# Editing a nanobody against a nuclear transport factor 2 family protein

The target is a nuclear transport factor 2 family protein from Cyanophyceae. The site spans helices, strands and loops, mixing hydrophobic side chains with charged groups and exposed backbone. None of these nanobodies has been made or tested; all structures and binding effects are predictions.

Target: MPLTQTVQAFFDAYTAHDIPAMLALCSPTATFRYVPLADTGTGSIHKAAARLWQLYVDSFPDFKTQVINLIEGKDSTVVCETLNSGTQAQDIGNIQNKGGTLSVPHLFIFEFNTQDLIEKIIAFWDNDTIYAQLEHTETHN

Starting nanobody: QVQLQESGGGLVQAGGSLRLSCAASGNTDGLFVMGWYRQAPGKEREFVAAINEDGITNYADSVKGRFTISRDNAKNTVYLQMNSLKPEDTAVYYCASLIVPYWGQGTQVTVSS

Co-folded model of the target and the binder:
């Protein structure tokens, strides 16, 4: 299966709110790097990223990731542009639920191992835009 | 819901030290990266330090070498040891989650010359 089809399947699973299906496409040792958070945004997909993904699909019952562009790179990589969107349905920390909408572009780099499993996900987004869209009064990072 | 409660602020002379604590309670699933921001009167809130569950840290250049962030995952508590305090460190200090965007009420730190 082409690596771009695996990335499409990953985001289809995210839009279906199927975190186990997302994890099944990842190697057991897969890692993530959330670039806006510098070194502190690095960790294990199965431990830390899965919890964050679950929190987003719980907080936004209509959460979806729309794939905008898929580009196959060198060295078993795929670059993917998405639009991540949803309508807030519960308080998220100190962001009161006002029924606000989230619509934020993301860029991802997927690196694959020799068994065609996802081994690393590098993510770029503008975190200040998330705060602003959900009517948060201050931004951090 | 998660709640973040800061403590340890106060008045201290320049060159002194303070230790801030941030206790998290409730649903802590979103607390992979925790940190501290500060806001002085009339200024924008600025990043101070962050730490993830694995103990990896990041500091603003203005506090490197003087401030140390640490974390007790079992207690869901983050600490900020502030040494060699300067009047410029005077601010309200906020504990924050950096992936899921929320923060506490803040604790005042005042450094007198």
């Amino acid at each position: 299966m082409p690596l771009t089809q695996t990335v499409q399947a990953f985001f289809d699973a995210y839009t279906a709110h199927d975190i186990p299906a997302m994890l099944a496409l990842c190697s057991p040792t897969a890692t993530f790097r959330y670039v806006p958070l510098a070194d502190t945004g690095t960790g294990s997909i199965h431990k830390a990223a899965a919890r964050l993904w679950q929190l987003y699909v719980d907080s936004f019952p209509d959460f979806k990731t729309q794939v905008i562009n898929l580009i196959e790179g060198k060295d078993s990589t795929v670059v993917c542009e998405t639009l991540n969107s949803g309508t807030q349905a519960q308080d998220i920390g100190n962001i009161q639920n006002k029924g606000g909408t989230l619509s934020v572009p993301h860029l991802f780099i997927f690196e694959f191992n020799t068994q065609d499993l996802i081994e690393k996900i590098i993510a770029f987004w503008d975190n200040d835009t998330i705060y602003a869209q959900l009517e948060h009064t201050e931004t951090h990072n | 819901q998660v709640q973040l409660q800061e403590s340890g602020g106060g008045l201290v002379q320049a060159g002194g030290s303070l230790r801030l604590s941030c206790a998290a309670s409730g649903n802590t699933d979103g607390l992979f990266v925790m940190g501290w921001y500060r806001q002085a009167p009339g200024k924008e809130r600025e990043f101070v330090a962050a730490i993830n569950e694995d103990g990896i840290t990041n500091y603003a250049d203005s506090v490197k070498g003087r401030f140390t962030i640490s974390r007790d995952n079992a207690k869901n508590t983050v600490y900020l040891q502030m040494n060699s305090l300067k009047p410029e460190d005077t601010a309200v200090y906020y504990c924050a989650s950096l992936i899921v965007p929320y923060w506490g009420q803040g604790t005042q730190v005042t450094v007198s010359s």

Numbering is sequential along each chain, with no antibody scheme. At the start, the binder's CDR1 and CDR2 lie around target T40, A48 and R51, while CDR3 reaches from target Y34 to Y131. Each trial modifies the best design so far, and edits are dropped unless noted.

1. P101K replaces a CDR3 proline resting on target I95 and Y131. Computed binding goes down sharply, and the binder can no longer be placed reliably. This largely hydrophobic patch probably accommodates a charge poorly.

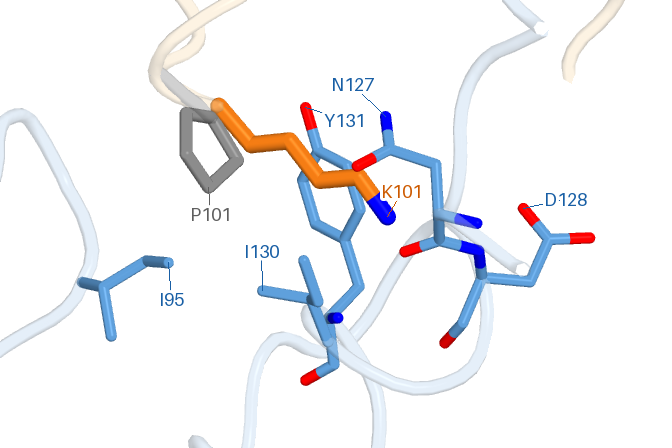
P101K overlaid on the earlier complex near target I95 and Y131, with the old side chain gray, the new orange and target residues blue. The close-ups each come from a single predicted structure, whose polar contacts are dashed; the text goes by what most predictions agree on, which may be fewer bonds.

2. D54S changes a CDR2 aspartate that only grazes target T42 and G43. The prediction is essentially unchanged. Serine makes no lasting contact, suggesting that the aspartate contributes little.

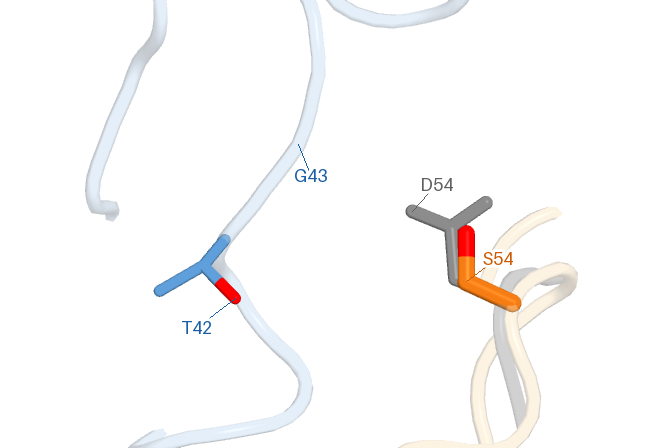
D54S beside target T42 and G43.

3. I99V and P101I alter CDR3, where I99 meets target Y34, L37 and L52, and P101 meets target I95 and Y131. The pair comes out ahead in the prediction and is kept. Valine retains the same partners, while I101 lies against target N127, I130 and Y131. Its longer hydrophobic reach may help, though neither edit is tried alone.

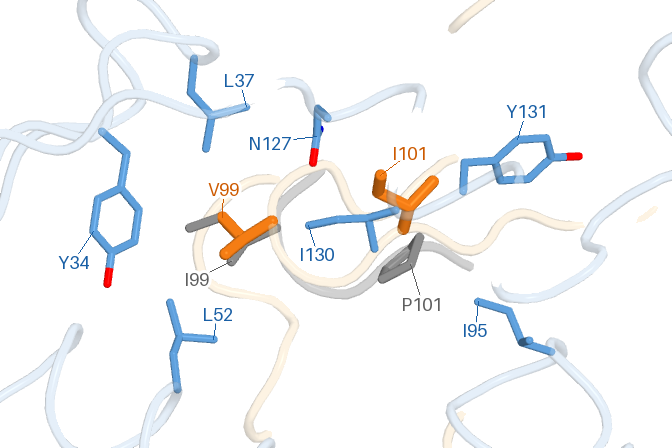
I99V and P101I with target Y34, L37, L52, I130 and Y131.

4. G30R, I56L and Y102V span all three CDRs. G30 skims target L52 and L55, I56 rests on target D39, and Y102 covers target G93 and N94. Computed binding falls steeply, with no dependable bound structure. Losing the ring that covers that loop could matter, but so could either other edit.

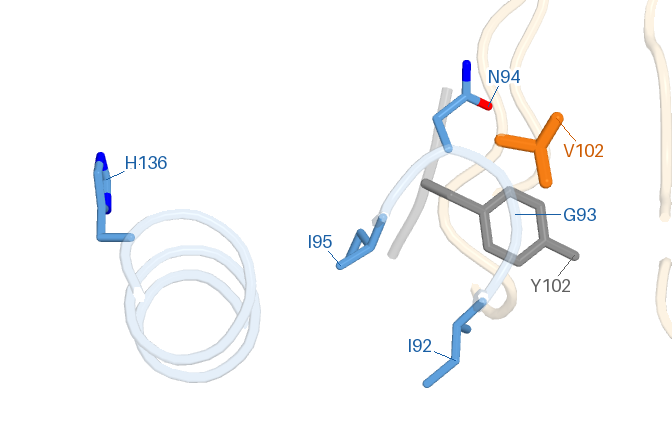
Y102V beside target G93 and N94.

5. E53Y replaces a CDR2 glutamate salt-bridged to target R51. With it come L98V, at a CDR3 leucine that touches target L37 and hydrogen-bonds through its backbone to target N127, and Y102G, over target G93 and N94. The variant lands far behind in the prediction. Its placement is uncertain; plausibly, losing a charge pair and an aromatic contact together costs too much.

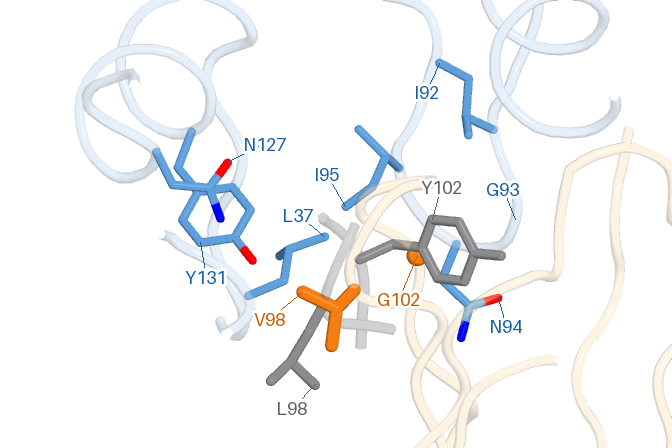
L98V and Y102G with target L37, G93, N94 and N127.

6. G30E, V100I and I101P change a CDR1 glycine near target L55, a CDR3 valine against that same leucine, and the isoleucine on target N127, I130 and Y131. Computed binding goes up, and all three carry forward. E30 now leans on target L55, I100 moves to target I92, and the restored proline contacts target I92, I95 and Y131 while making a main-chain hydrogen bond with target N94. The binder's backbone also gains a bond from L31 to target R51 and loses the one from L98 to target N127. The benefit may come from both loops settling together.

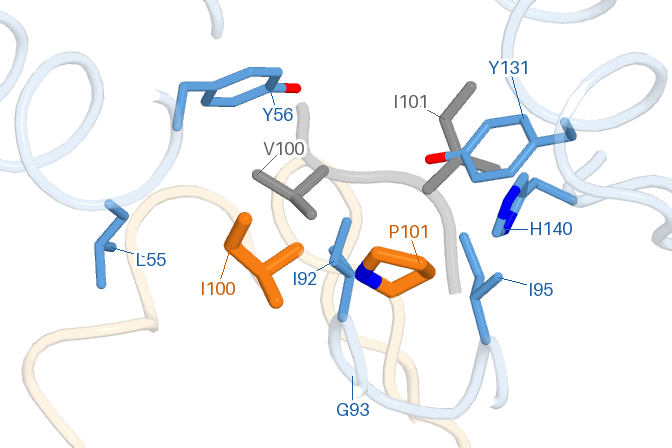
V100I and I101P among target L55, I92, I95 and Y131.

7. D29N and E53Q neutralize two partners of target R51: D29 in CDR1 holds it by packing and a backbone hydrogen bond, E53 by a salt bridge. F32W enlarges the CDR1 ring seated on target F32, G41, A48 and L52. Computed binding drops a long way. N29 nearly loses the arginine, Q53 keeps only a hydrogen bond to it, and binder L31 lets go; tryptophan loses target L52. A looser hold on the arginine is one likely cause.

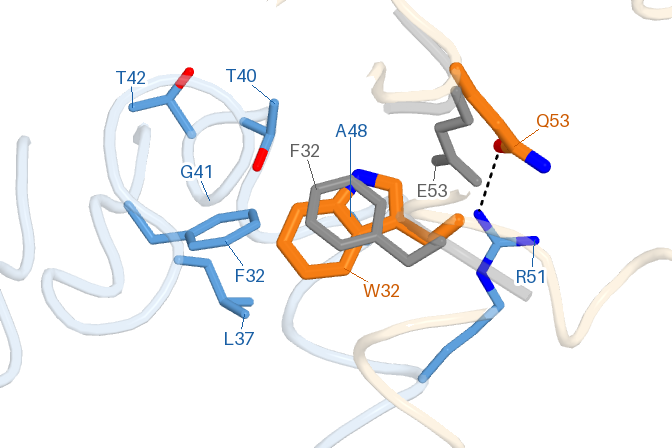
F32W and E53Q with target F32, A48 and R51.

8. F32Y adds a hydroxyl to the binder ring on target F32, G41, A48 and L52. It comes out behind in the prediction. Tyrosine gains a hydrogen bond to the backbone of target T42 but leaves target G41, and binder L31 loses its bond to target R51. The new bond apparently does not repay the disturbed fit.

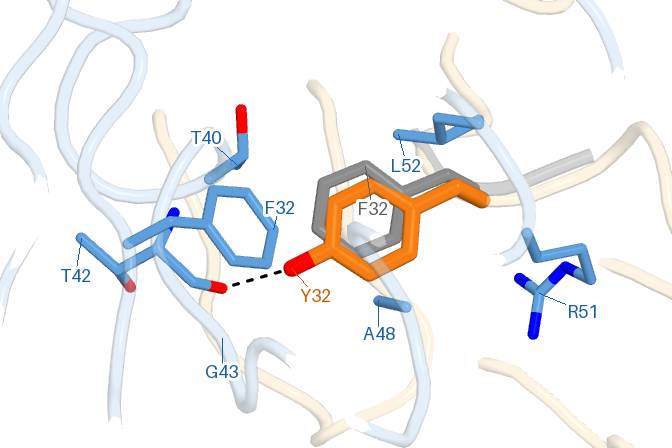
F32Y among target F32, T42, A48 and L52.

9. D29N and E30G remove the CDR1 acids lying on target R51 and L55. Computed binding goes down. The binder shifts: N29 still touches target R51, but the backbone bonds to that arginine and from P101 to target N94 disappear, despite new CDR3 contacts elsewhere. Negative charge near the arginine may help position the whole binder.

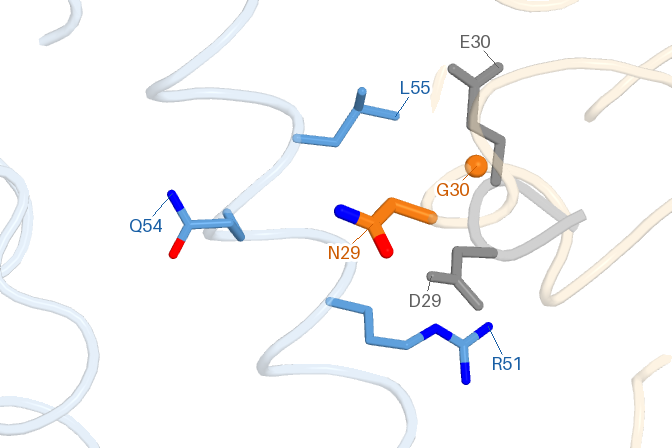
D29N and E30G beside target R51, Q54 and L55.

10. L98H replaces a CDR3 leucine that by now only brushes target L37 and Y131. Histidine comes out ahead in the prediction and stays. It sits against target L37, while binder V99 trades target L52 for Y34. The flat ring probably fits this spot better than a branched chain.

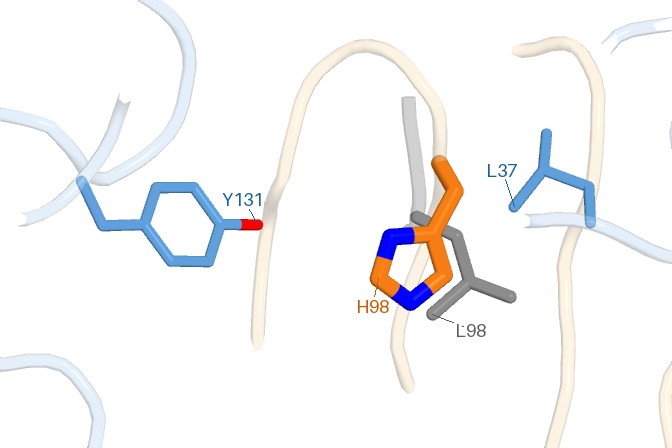
L98H with target L37 and Y131.

11. L31Q, V33T and N52S arrive together. In CDR1, the L31 backbone bonds to target R51 and V33 touches target T40; in CDR2, N52 hydrogen-bonds to the backbone of target T40 and T42. Computed binding goes far down, leaving no trustworthy arrangement. Serine may be too short to make those bonds, though the effects cannot be separated.

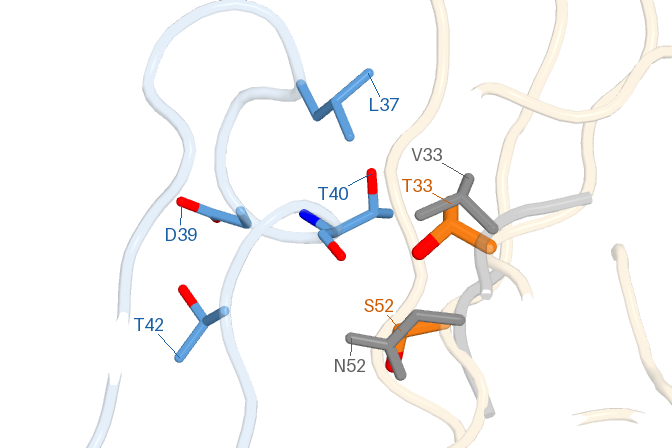
V33T and N52S overlaid on the earlier complex near target T40 and T42.

12. F32I, T57N and P101Y change the ring on target F32, G41, A48 and L52, a CDR2 threonine grazing target D39 and T40, and the proline on target I95 and Y131. The prediction puts this variant far behind. I32 retains only target A48 and L52, N57 stays peripheral, and Y101 adds hydrogen bonds to target N127 and D128. Reduced CDR1 packing, with binder L31 again releasing target R51, may outweigh those additions.

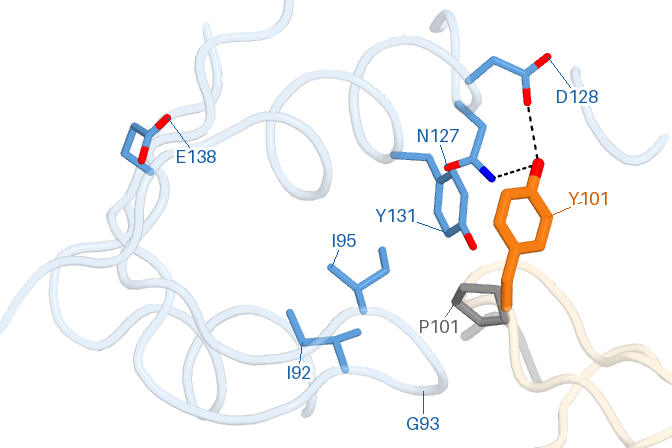
P101Y with target N127, D128 and Y131.

13. F32S and P101Y replace the same ring near target A48 and the same proline near target I95. Computed binding again falls heavily. Serine scarcely reaches the target, while Y101 contacts target L55, I92 and I95 and hydrogen-bonds to target Y56. The missing phenylalanine is a reasonable suspect, but both trials also carry P101Y.

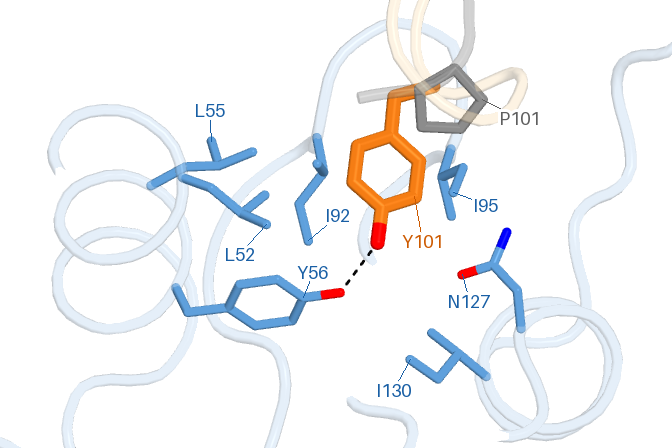
P101Y among target L55, Y56, I92 and I95.

14. N52V and I100V alter the asparagine bonded to target T40 and T42 and the isoleucine on target I92. The pair comes out far behind in the prediction, without a reliable docking. Valine's side chain cannot hydrogen-bond, and earlier designs dock with V100, so N52V is the likelier cause.

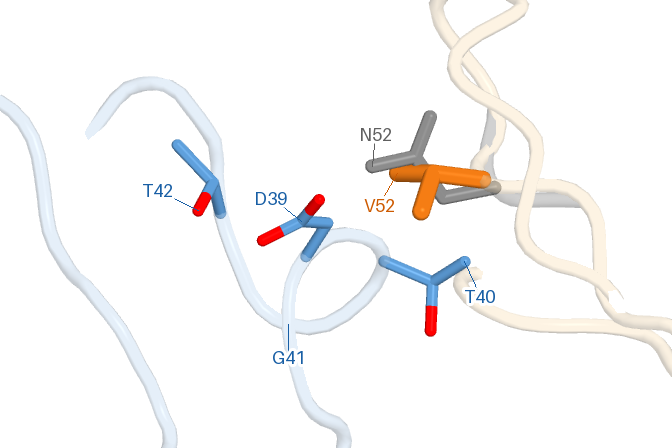
N52V overlaid on the earlier complex near target T40, G41 and T42.

15. P101E puts an acid where proline meets target I95 and Y131. Computed binding goes down. Glutamate keeps the main-chain bond with target N94 and hydrogen-bonds to target Y131, but the packing is lost. As with lysine, charge seems a poor substitute for nonpolar contact here.

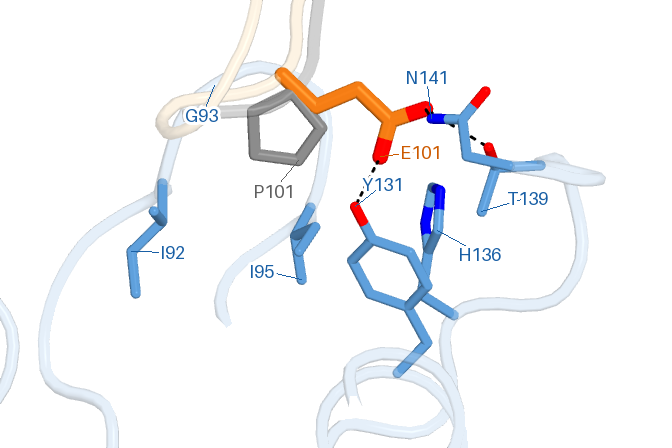
P101E beside target I95 and Y131.

16. A50T and N52S edit CDR2, where A50 lightly touches target T40 and N52 bonds to the backbone of target T40 and T42. A large drop in computed binding follows. Threonine remains marginal and serine holds no stable contact, which again points to the asparagine's hydrogen bonds.

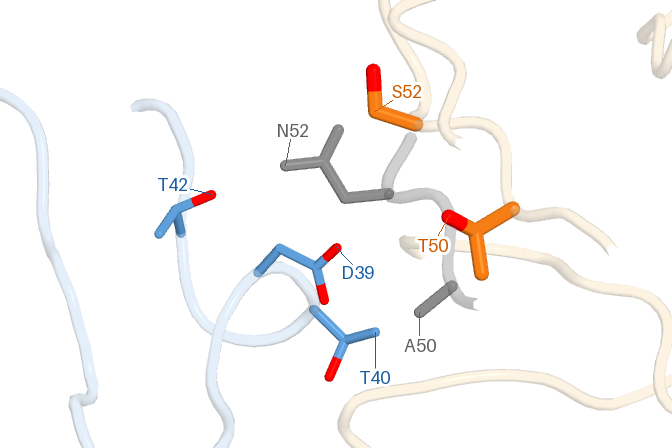
A50T and N52S with target D39, T40 and T42.

17. E30R, F32Y and I56P change the glutamate on target L55, the ring on target F32, G41, A48 and L52, and the CDR2 isoleucine on target D39 and T42. The variant falls far behind in the prediction and has no convincing placement. Tyrosine is already unfavorable alone; positive charge near target R51 and a proline constraining CDR2 may add to the cost.

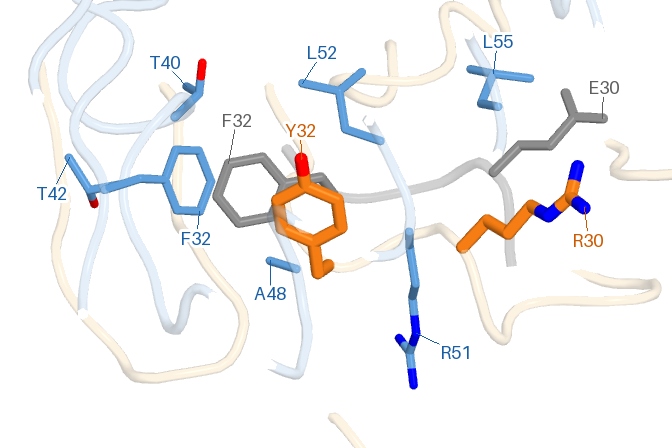
E30R and F32Y with target F32, A48, R51 and L55.

The best design overall comes from trial 10. It carries G30E, L98H, I99V and V100I, and its computed binding is far above that of the starting nanobody.

Final nanobody: QVQLQESGGGLVQAGGSLRLSCAASGNTDELFVMGWYRQAPGKEREFVAAINEDGITNYADSVKGRFTISRDNAKNTVYLQMNSLKPEDTAVYYCASHVIPYWGQGTQVTVSS

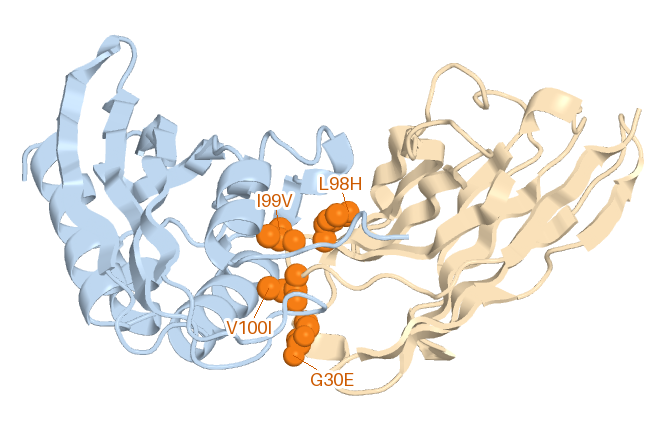
The final complex, with the target pale blue, the binder pale orange and side chains that differ from the start as orange spheres.

Against this target, the predictions favor a binder with phenylalanine at 32 on the hydrophobic patch around target A48 and L52, and asparagine at 52 bonding to the backbone of target T40 and T42. They also favor acids at 29, 30 and 53 around target R51, although these positions, like 52, change only in combined edits. In CDR3 they favor histidine at 98 against target L37, aliphatic residues at 99 and 100, and a nonpolar residue at 101, with Y102 probably helping over target G93. They disfavor charge at 101, replacing binder F32 or N52, and trading snug packing for an extra hydrogen bond.